# Side-chain choices for a minibinder against phosphoribosyl-AMP cyclohydrolase

How can a small helical protein fit a surface where oily side chains, charges and backbone polar groups lie side by side? This site on archaeal phosphoribosyl-AMP cyclohydrolase poses that problem across a helix, several strands and loops.

Target sequence: MKPENNKLNFEKLKTRTIDGTPNLILIIAQDFKTGEVLMAAFANREAYEKTLSTGKVHYFSTSRKKVWKKGETSGHFQNVVEIYVDCDMDAVLVKVEQEGGACHTGYRSCFYRKLVYDELKITGEKVFEPGEVY

Starting binder, 89 residues: YRREIRRIRREFRRQRREFRQYQRQAKRLSGDKRARVEEALSSARDRLNVARRILDNLGSDQELQVEKMNFQIQAIDFLFDKIEEIINE

Predicted starting complex, target first:
């Protein structure tokens, strides 16, 4: 019998190759209380498993080719509350308690610019000054 | 509500018992297996410490705390499954 068929381990996720880096999934972070989408970034196996084991979201930087713990420098951690997987098993939605702001630019969400006609307008909430934290 | 709180307390007690069992088993291991099991046990201890704090602070936002506790329960069982895999290699 295969008693663990419904467990979501990394092997069950459909991965992609992004910028020459294989075995990546997409993680979308959403504010558990408000529903605001905070950011999206990639994770490899190590980042996914560290997210599970620590309860704090980890991502993989394709540019730096390393795992990073969201909030390690700023203190603005993303504390896991719930994890969902999409129907195709290739994206993971993590509902979080977001400490401070998710974006290094000082905004609560990385999606702080709205396309209005052909221009980007800042519509997001700024919640810290980057120079005071980074 | 009250039923969920009883359940998460029961699961926490079970996981504390299993943690102690894995600690004892780890002392019988050597080399790479022992080091890998002890690393997973260290992570599980951290998760158990968070779980205890959640249970101690069930205050005004019980829905959130129950969901946070549910995640800790799952994370600890993930770590226990990892330990079992290593032991049985």
């Amino acid at each position: 019998m295969k008693p663990e068929n419904n467990k979501l381990n990394f092997e069950k996720l459909k991965t992609r190759t992004i910028d020459g880096t294989p075995n990546l999934i997409l993680i979308i972070a959403q504010d558990f209380k408000t529903g605001e989408v905070l950011m999206a970034a990639f994770a490899n196996r190590e980042a996914y498993e560290k997210t599970l084991s620590t309860g704090k979201v980890h991502y993989f930087s394709t540019s730096r080719k390393k795992v990073w713990k969201k909030g390690e420098t700023s203190g603005h951690f993303q504390n896991v509350v719930e994890i969902y997987v999409d129907c195709d098993m290739d994206a993971v939605l993590v509902k979080v308690e977001q400490e401070g702001g998710a974006c290094h630019t000082g905004y609560r969400s990385c999606f702080y610019r709205k396309l209005v006609y052909d221009e980007l307008k800042i519509t997001g909430e700024k919640v810290f000054e980057p120079g005071e934290v980074y | 509500y009250r039923r969920e709180i009883r359940r998460i307390r029961r699961e926490f007690r079970r996981q504390r018992r299993e943690f102690r069992q894995y600690q004892r088993q780890a002392k019988r291991l050597s080399g790479d297996k022992r080091a890998r099991v002890e690393e997973a046990l260290s992570s599980a201890r951290d998760r158990l410490n968070v779980a205890r704090r959640i249970l101690d602070n069930l205050g005004s936002d019980q829905e959130l705390q129950v969901e946070k506790m549910n995640f800790q329960i799952q994370a600890i069982d993930f770590l226990f499954d990892k330990i079992e895999e290593i032991i049985n290699e």

All structures and binding outcomes here are predicted, not measured. Each variant makes one swap in the template, the best binder so far, and is compared with it.

## Helix 2 and the target's helix

Problem: After Arg47 to Leu, how well does the binder bind?

Solution: Less well, by prediction. From helix 2, Arg47 hydrogen-bonds to the backbone of target Ser53 and Thr54 and rests against Thr54. A leucine side chain cannot make those bonds, which may explain why the variant cannot be placed reliably on the target.

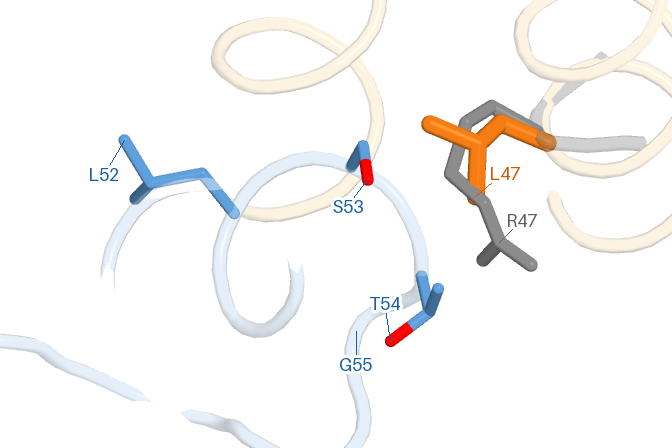
Arg47 to Leu, overlaid on the template's pose, with the old side chain gray, the new one orange and target Leu52 through Gly55 blue. In every panel, a dashed line is a polar contact in that particular model; only those that persist from model to model count as bonds in the text.

Problem: Would Ser43 to Leu be expected to raise or lower binding?

Solution: Neither; predicted binding is about the same. Both side chains merely graze target Ser53 from helix 2. A salt bridge appears between binder Lys82 and target Glu49 without evident benefit, and Ser43 stays.

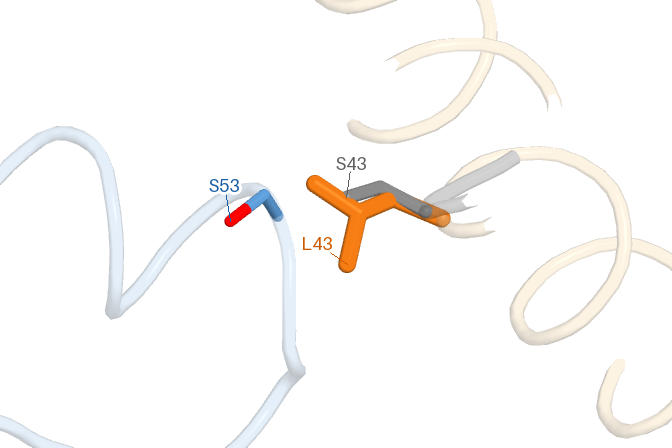
Ser43 to Leu, with target Ser53.

## Helix 3 and the target's N-terminal region

Problem: Is Glu84 to Trp deleterious to binding?

Solution: No, it is predicted to be advantageous. Glu84, on helix 3, has no steady partner, whereas tryptophan lies against target Met1. The added nonpolar contact may help, although binder Lys68 stops packing against target Glu97. Trp84 joins the template.

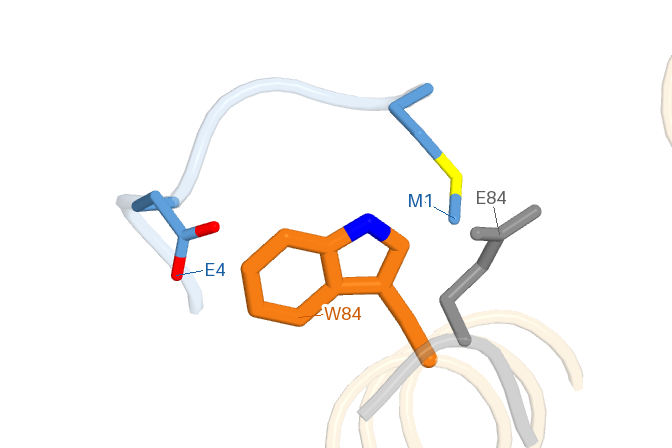
Glu84 to Trp, with target Met1 and Glu4.

Problem: How well does the binder bind after Phe78 to Trp?

Solution: Far better, by prediction. On helix 3, Phe78 meets target Glu49 and Leu52. Tryptophan keeps both, reaches target Asn6 and Leu8, and hydrogen-bonds to Asn9, so its larger ring and NH group seem to suit this partly polar patch.

Elsewhere, binder Asp61, Leu64 and Glu67 pick up contacts with target Lys33, Glu97 and Phe32 respectively, while binder Leu79 leaves target Ser53. Trp78 is carried forward.

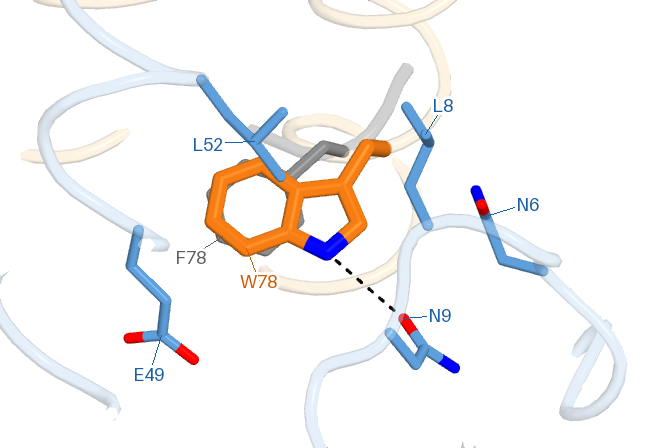
Phe78 to Trp, with target Asn6, Leu8, Asn9, Glu49 and Leu52.

Problem: Relative to the template, would Ala75 to Lys raise or lower binding?

Solution: It is expected to lower binding sharply. Ala75, on helix 3, lightly brushes target Leu8 and Leu52, and the lysine variant has no dependable docked arrangement. A long, charged side chain probably fits poorly beside these leucines. Ala75 stays.

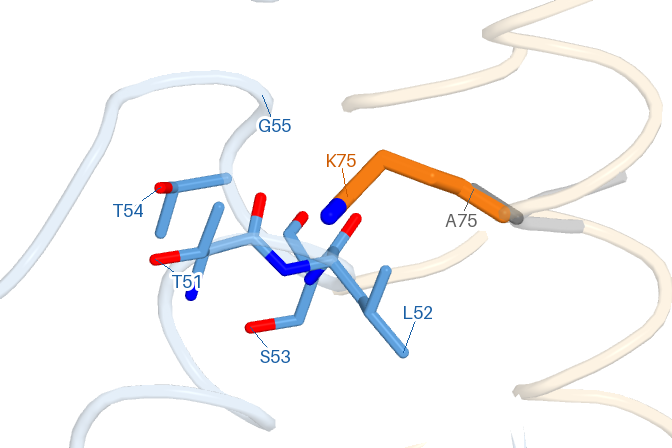
Ala75 to Lys, overlaid on the template's pose, with target Thr51 through Gly55.

## Helix 3 and the loop before it

Problem: Is Asp61 to Pro deleterious to binding?

Solution: Yes, the predicted loss is large. From the binder's loop, Asp61 forms a salt bridge with target Lys33. Proline makes no lasting contact, and binder Leu64 also loses target Glu97. Both the missing charge and proline's constrained backbone could contribute.

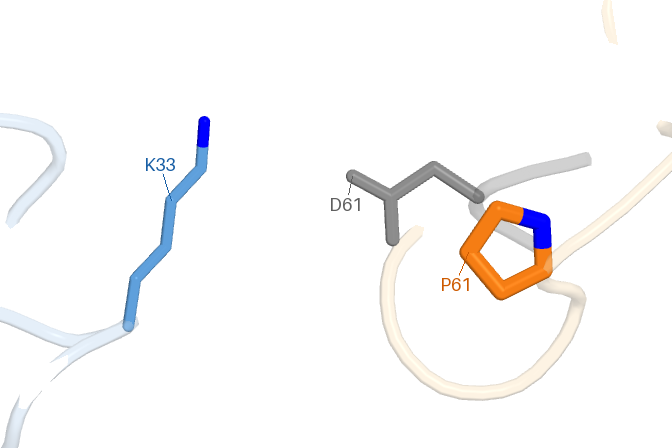
Asp61 to Pro, with target Lys33.

Problem: After Lys68 to Arg, how well does the binder bind?

Solution: About as well as before, as modelled. Either helix 3 residue touches target Val81 and forms a salt bridge with Glu97, suggesting that either positive charge serves. Packing against Glu97 lapses, as does that of binder Glu67 against target Phe32. The template keeps Lys68.

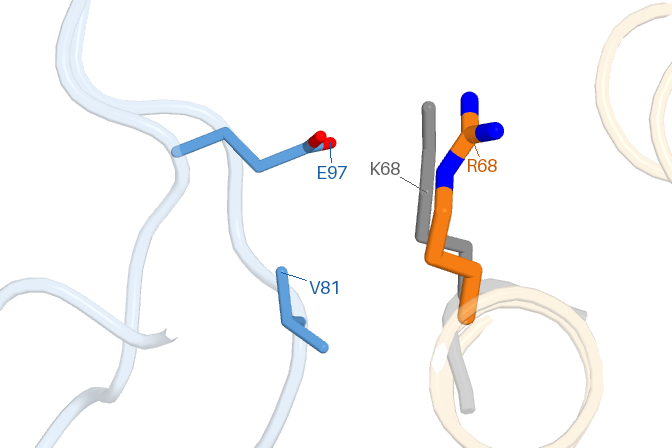
Lys68 to Arg, with target Val81 and Glu97.

Problem: Would Ala75 to Met be expected to raise or lower binding?

Solution: Lower it greatly, by prediction. Alanine's light contact with target Leu8 and Leu52 gives way to a complex with no trustworthy placement. Uncharged methionine fares like lysine, so lack of room is the likelier shared cause.

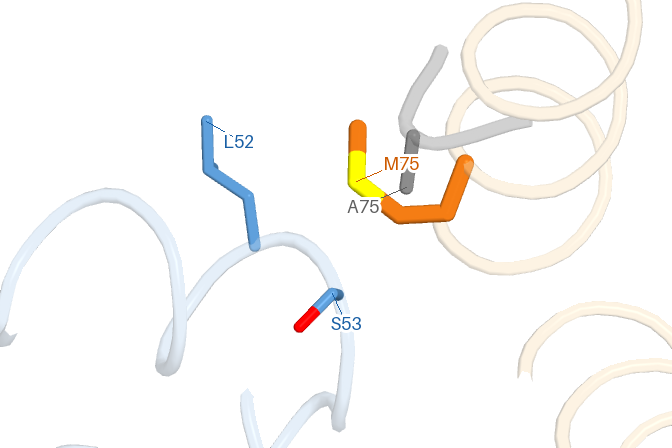
Ala75 to Met, with target Leu52 and Ser53.

Problem: Is Glu67 to Ser deleterious to binding?

Solution: No, computed binding improves. On helix 3, Glu67 lies against target Phe32 and Glu82, bringing two negative charges together. Serine keeps both contacts and hydrogen-bonds to Glu82, plausibly replacing repulsion with attraction. Binder Glu63 also settles against target Phe32. Ser67 joins the template.

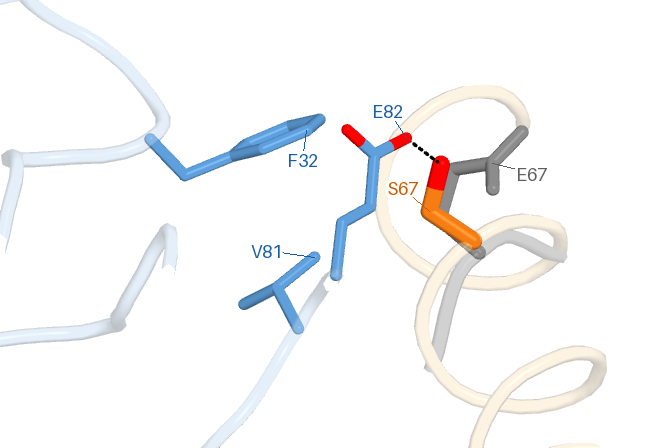
Glu67 to Ser, with target Phe32, Val81 and Glu82.

Problem: How well does the binder bind after Leu64 to Lys?

Solution: It is predicted to bind less well. Leu64, early in helix 3, contacts target Phe32, Val81 and Glu97. Lysine gains a salt bridge with Glu97 but loses Val81, and binder Glu63 and Ser67 come away from target Phe32. The lost packing apparently outweighs the new charge pair.

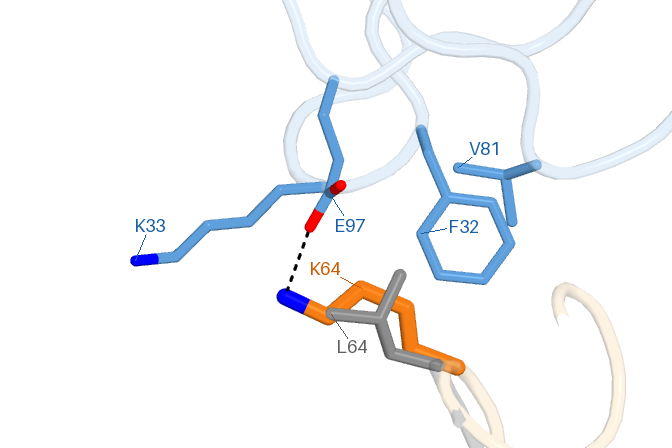
Leu64 to Lys, with target Phe32, Lys33, Val81 and Glu97.

## Helix 2 and the binder's C-terminal end

Problem: Would Ser43 to Phe raise or lower binding?

Solution: Neither; little change is expected. Where serine only skims target Ser53, phenylalanine rests against Ser53 and Thr54. The contacts do not explain why this brings no gain. Ser43 stays.

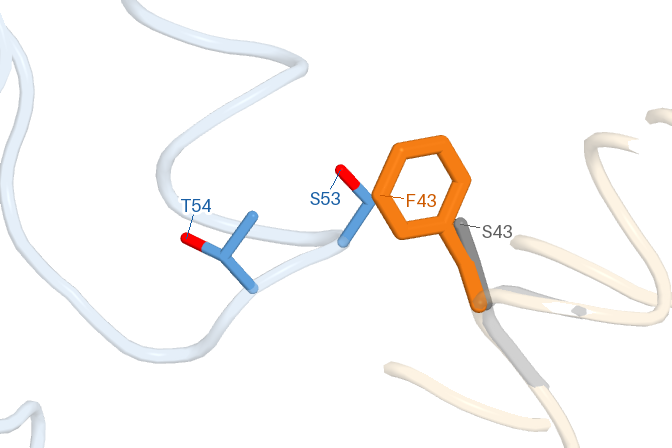
Ser43 to Phe, with target Ser53 and Thr54.

Problem: Is Trp84 to Glu deleterious to binding?

Solution: No, it is predicted to be neutral. Tryptophan lies against target Met1 and Lys2, while glutamate finds no steady partner. The earlier advantage of tryptophan does not show in this template, and the contacts leave the reason unclear. Trp84 is retained.

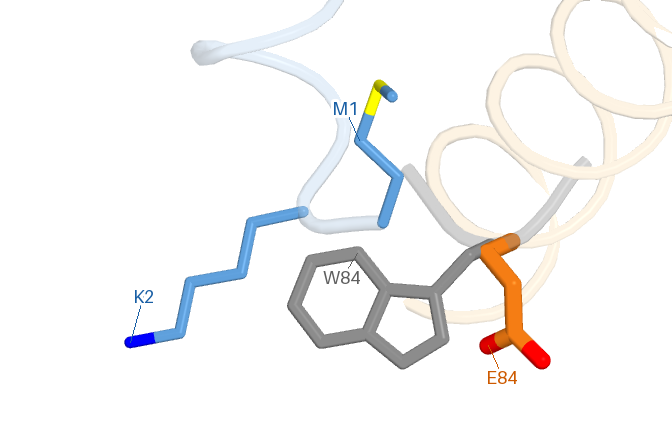
Trp84 to Glu, with target Met1 and Lys2.

Problem: After Ser43 to Leu in the current template, how well does the binder bind?

Solution: Again about as well as before, by prediction. Leucine now makes fuller contact with target Ser53 than serine does, but extra packing here seems to count for little, and the swap is not kept.

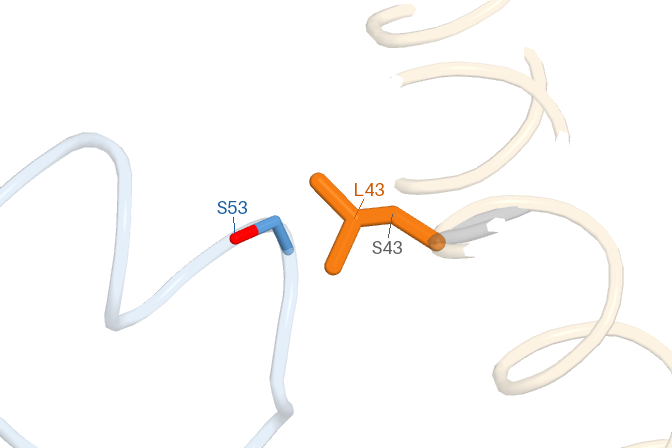
Ser43 to Leu, beside target Ser53.

Problem: Would Asp81 to Tyr be expected to raise or lower binding?

Solution: Neither, as computed. This helix 3 position trades a salt bridge with target Lys2 for packing against target Pro3. The two may be of similar worth, and Asp81 stays.

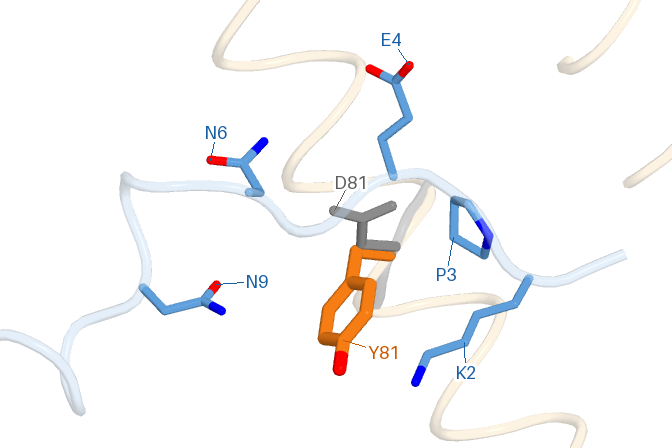
Asp81 to Tyr, with target Lys2, Pro3, Glu4, Asn6 and Asn9.

## The middle of helices 3 and 2

Problem: Is Trp78 to Tyr deleterious to binding?

Solution: Yes, strongly so in the prediction. Tyrosine keeps target Leu52 and hydrogen-bonds to Glu49, but gives up tryptophan's contacts with target Asn6, Leu8 and Asn9, including the hydrogen bond. Like phenylalanine, it seems too small to span the target's helix and N-terminal loop.

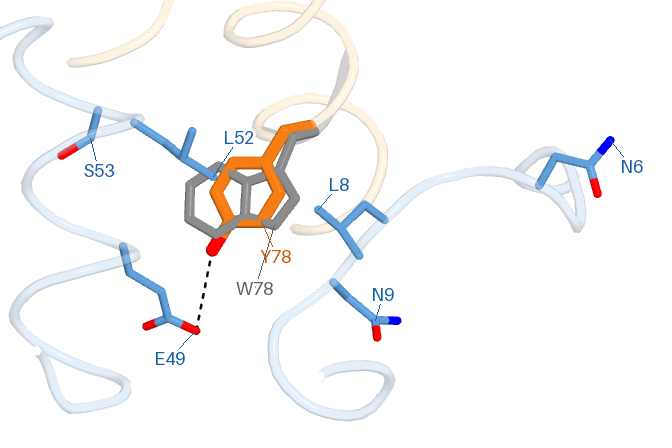
Trp78 to Tyr, with target Asn6, Leu8, Asn9, Glu49, Leu52 and Ser53.

Problem: How well does the binder bind after Gln74 to Met?

Solution: Predicted binding is about the same. Both side chains only just reach target Leu8 from helix 3, so the more hydrophobic one probably has little to bury. Gln74 stays.

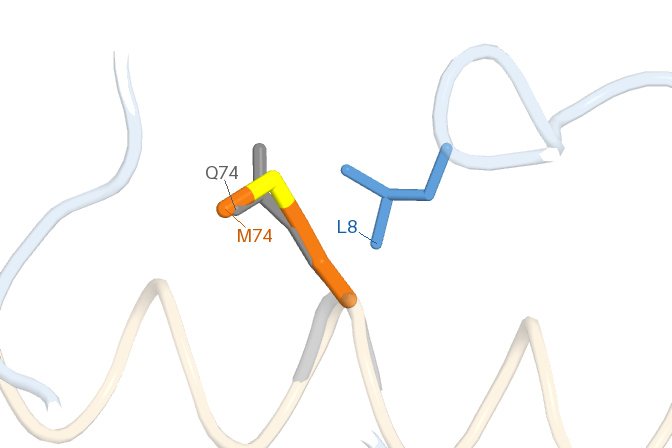
Gln74 to Met, with target Leu8.

Problem: Relative to the template, would Arg47 to Thr raise or lower binding?

Solution: It is expected to lower binding greatly. Threonine keeps a hydrogen bond to the backbone of target Ser53 but loses Thr54. Binder Ser67 also parts from target Phe32 and Glu82, though binder Asp81 gains a salt bridge with target Lys7. Together with the leucine variant, this suggests that position 47 needs both reach and hydrogen-bond donors.

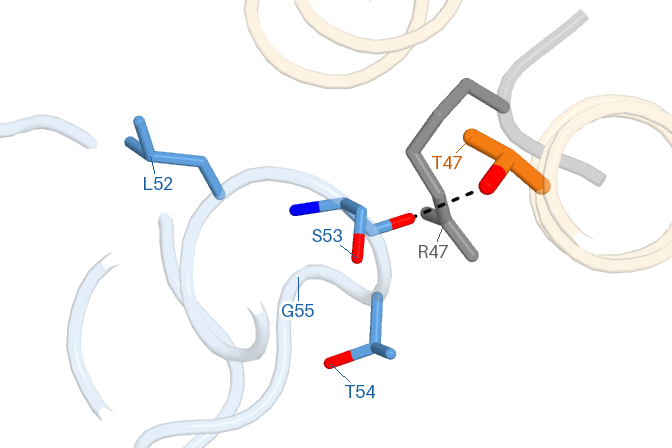
Arg47 to Thr, with target Leu52 through Gly55.

## The whole interface

The best design combines Glu67 to Ser, Phe78 to Trp and Glu84 to Trp. Its interface is modelled confidently, and it is predicted to bind far better than the starting binder.

Final sequence: YRREIRRIRREFRRQRREFRQYQRQAKRLSGDKRARVEEALSSARDRLNVARRILDNLGSDQELQVSKMNFQIQAIDWLFDKIWEIINE

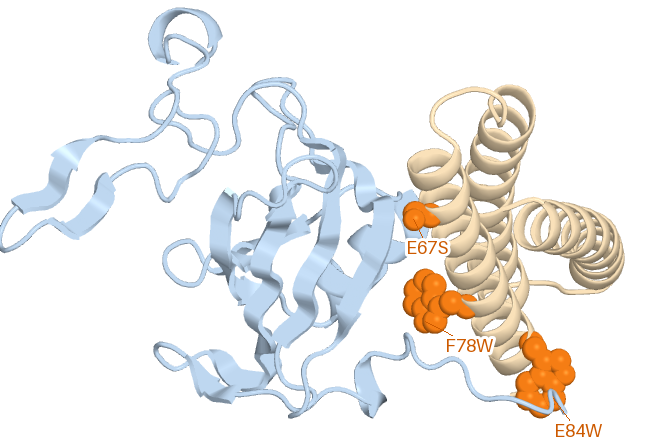
The final complex, with the target pale blue, the binder pale orange and the side chains that differ from the start as orange spheres.

The predictions favor tryptophan at binder position 78, bridging the target's helix and N-terminal loop, and arginine at 47, reaching the backbone of target Ser53 and Thr54. They also favor aspartate at 61 opposite target Lys33, hydrophobic leucine at 64, a small uncharged hydrogen-bonding residue at 67 beside target Glu82, and compact alanine at 75. Binder Phe71 sits among target Leu52, Gly55, Val80 and Ile83, though no variant tests it.

Binder positions 43, 68, 74 and 81 tolerate the swaps tried, and the benefit of Trp84 appears to depend on the template. The predictions disfavor bulk at 75, a single ring at 78, shorter side chains at 47, proline at 61, lysine at 64 and a negative charge at 67.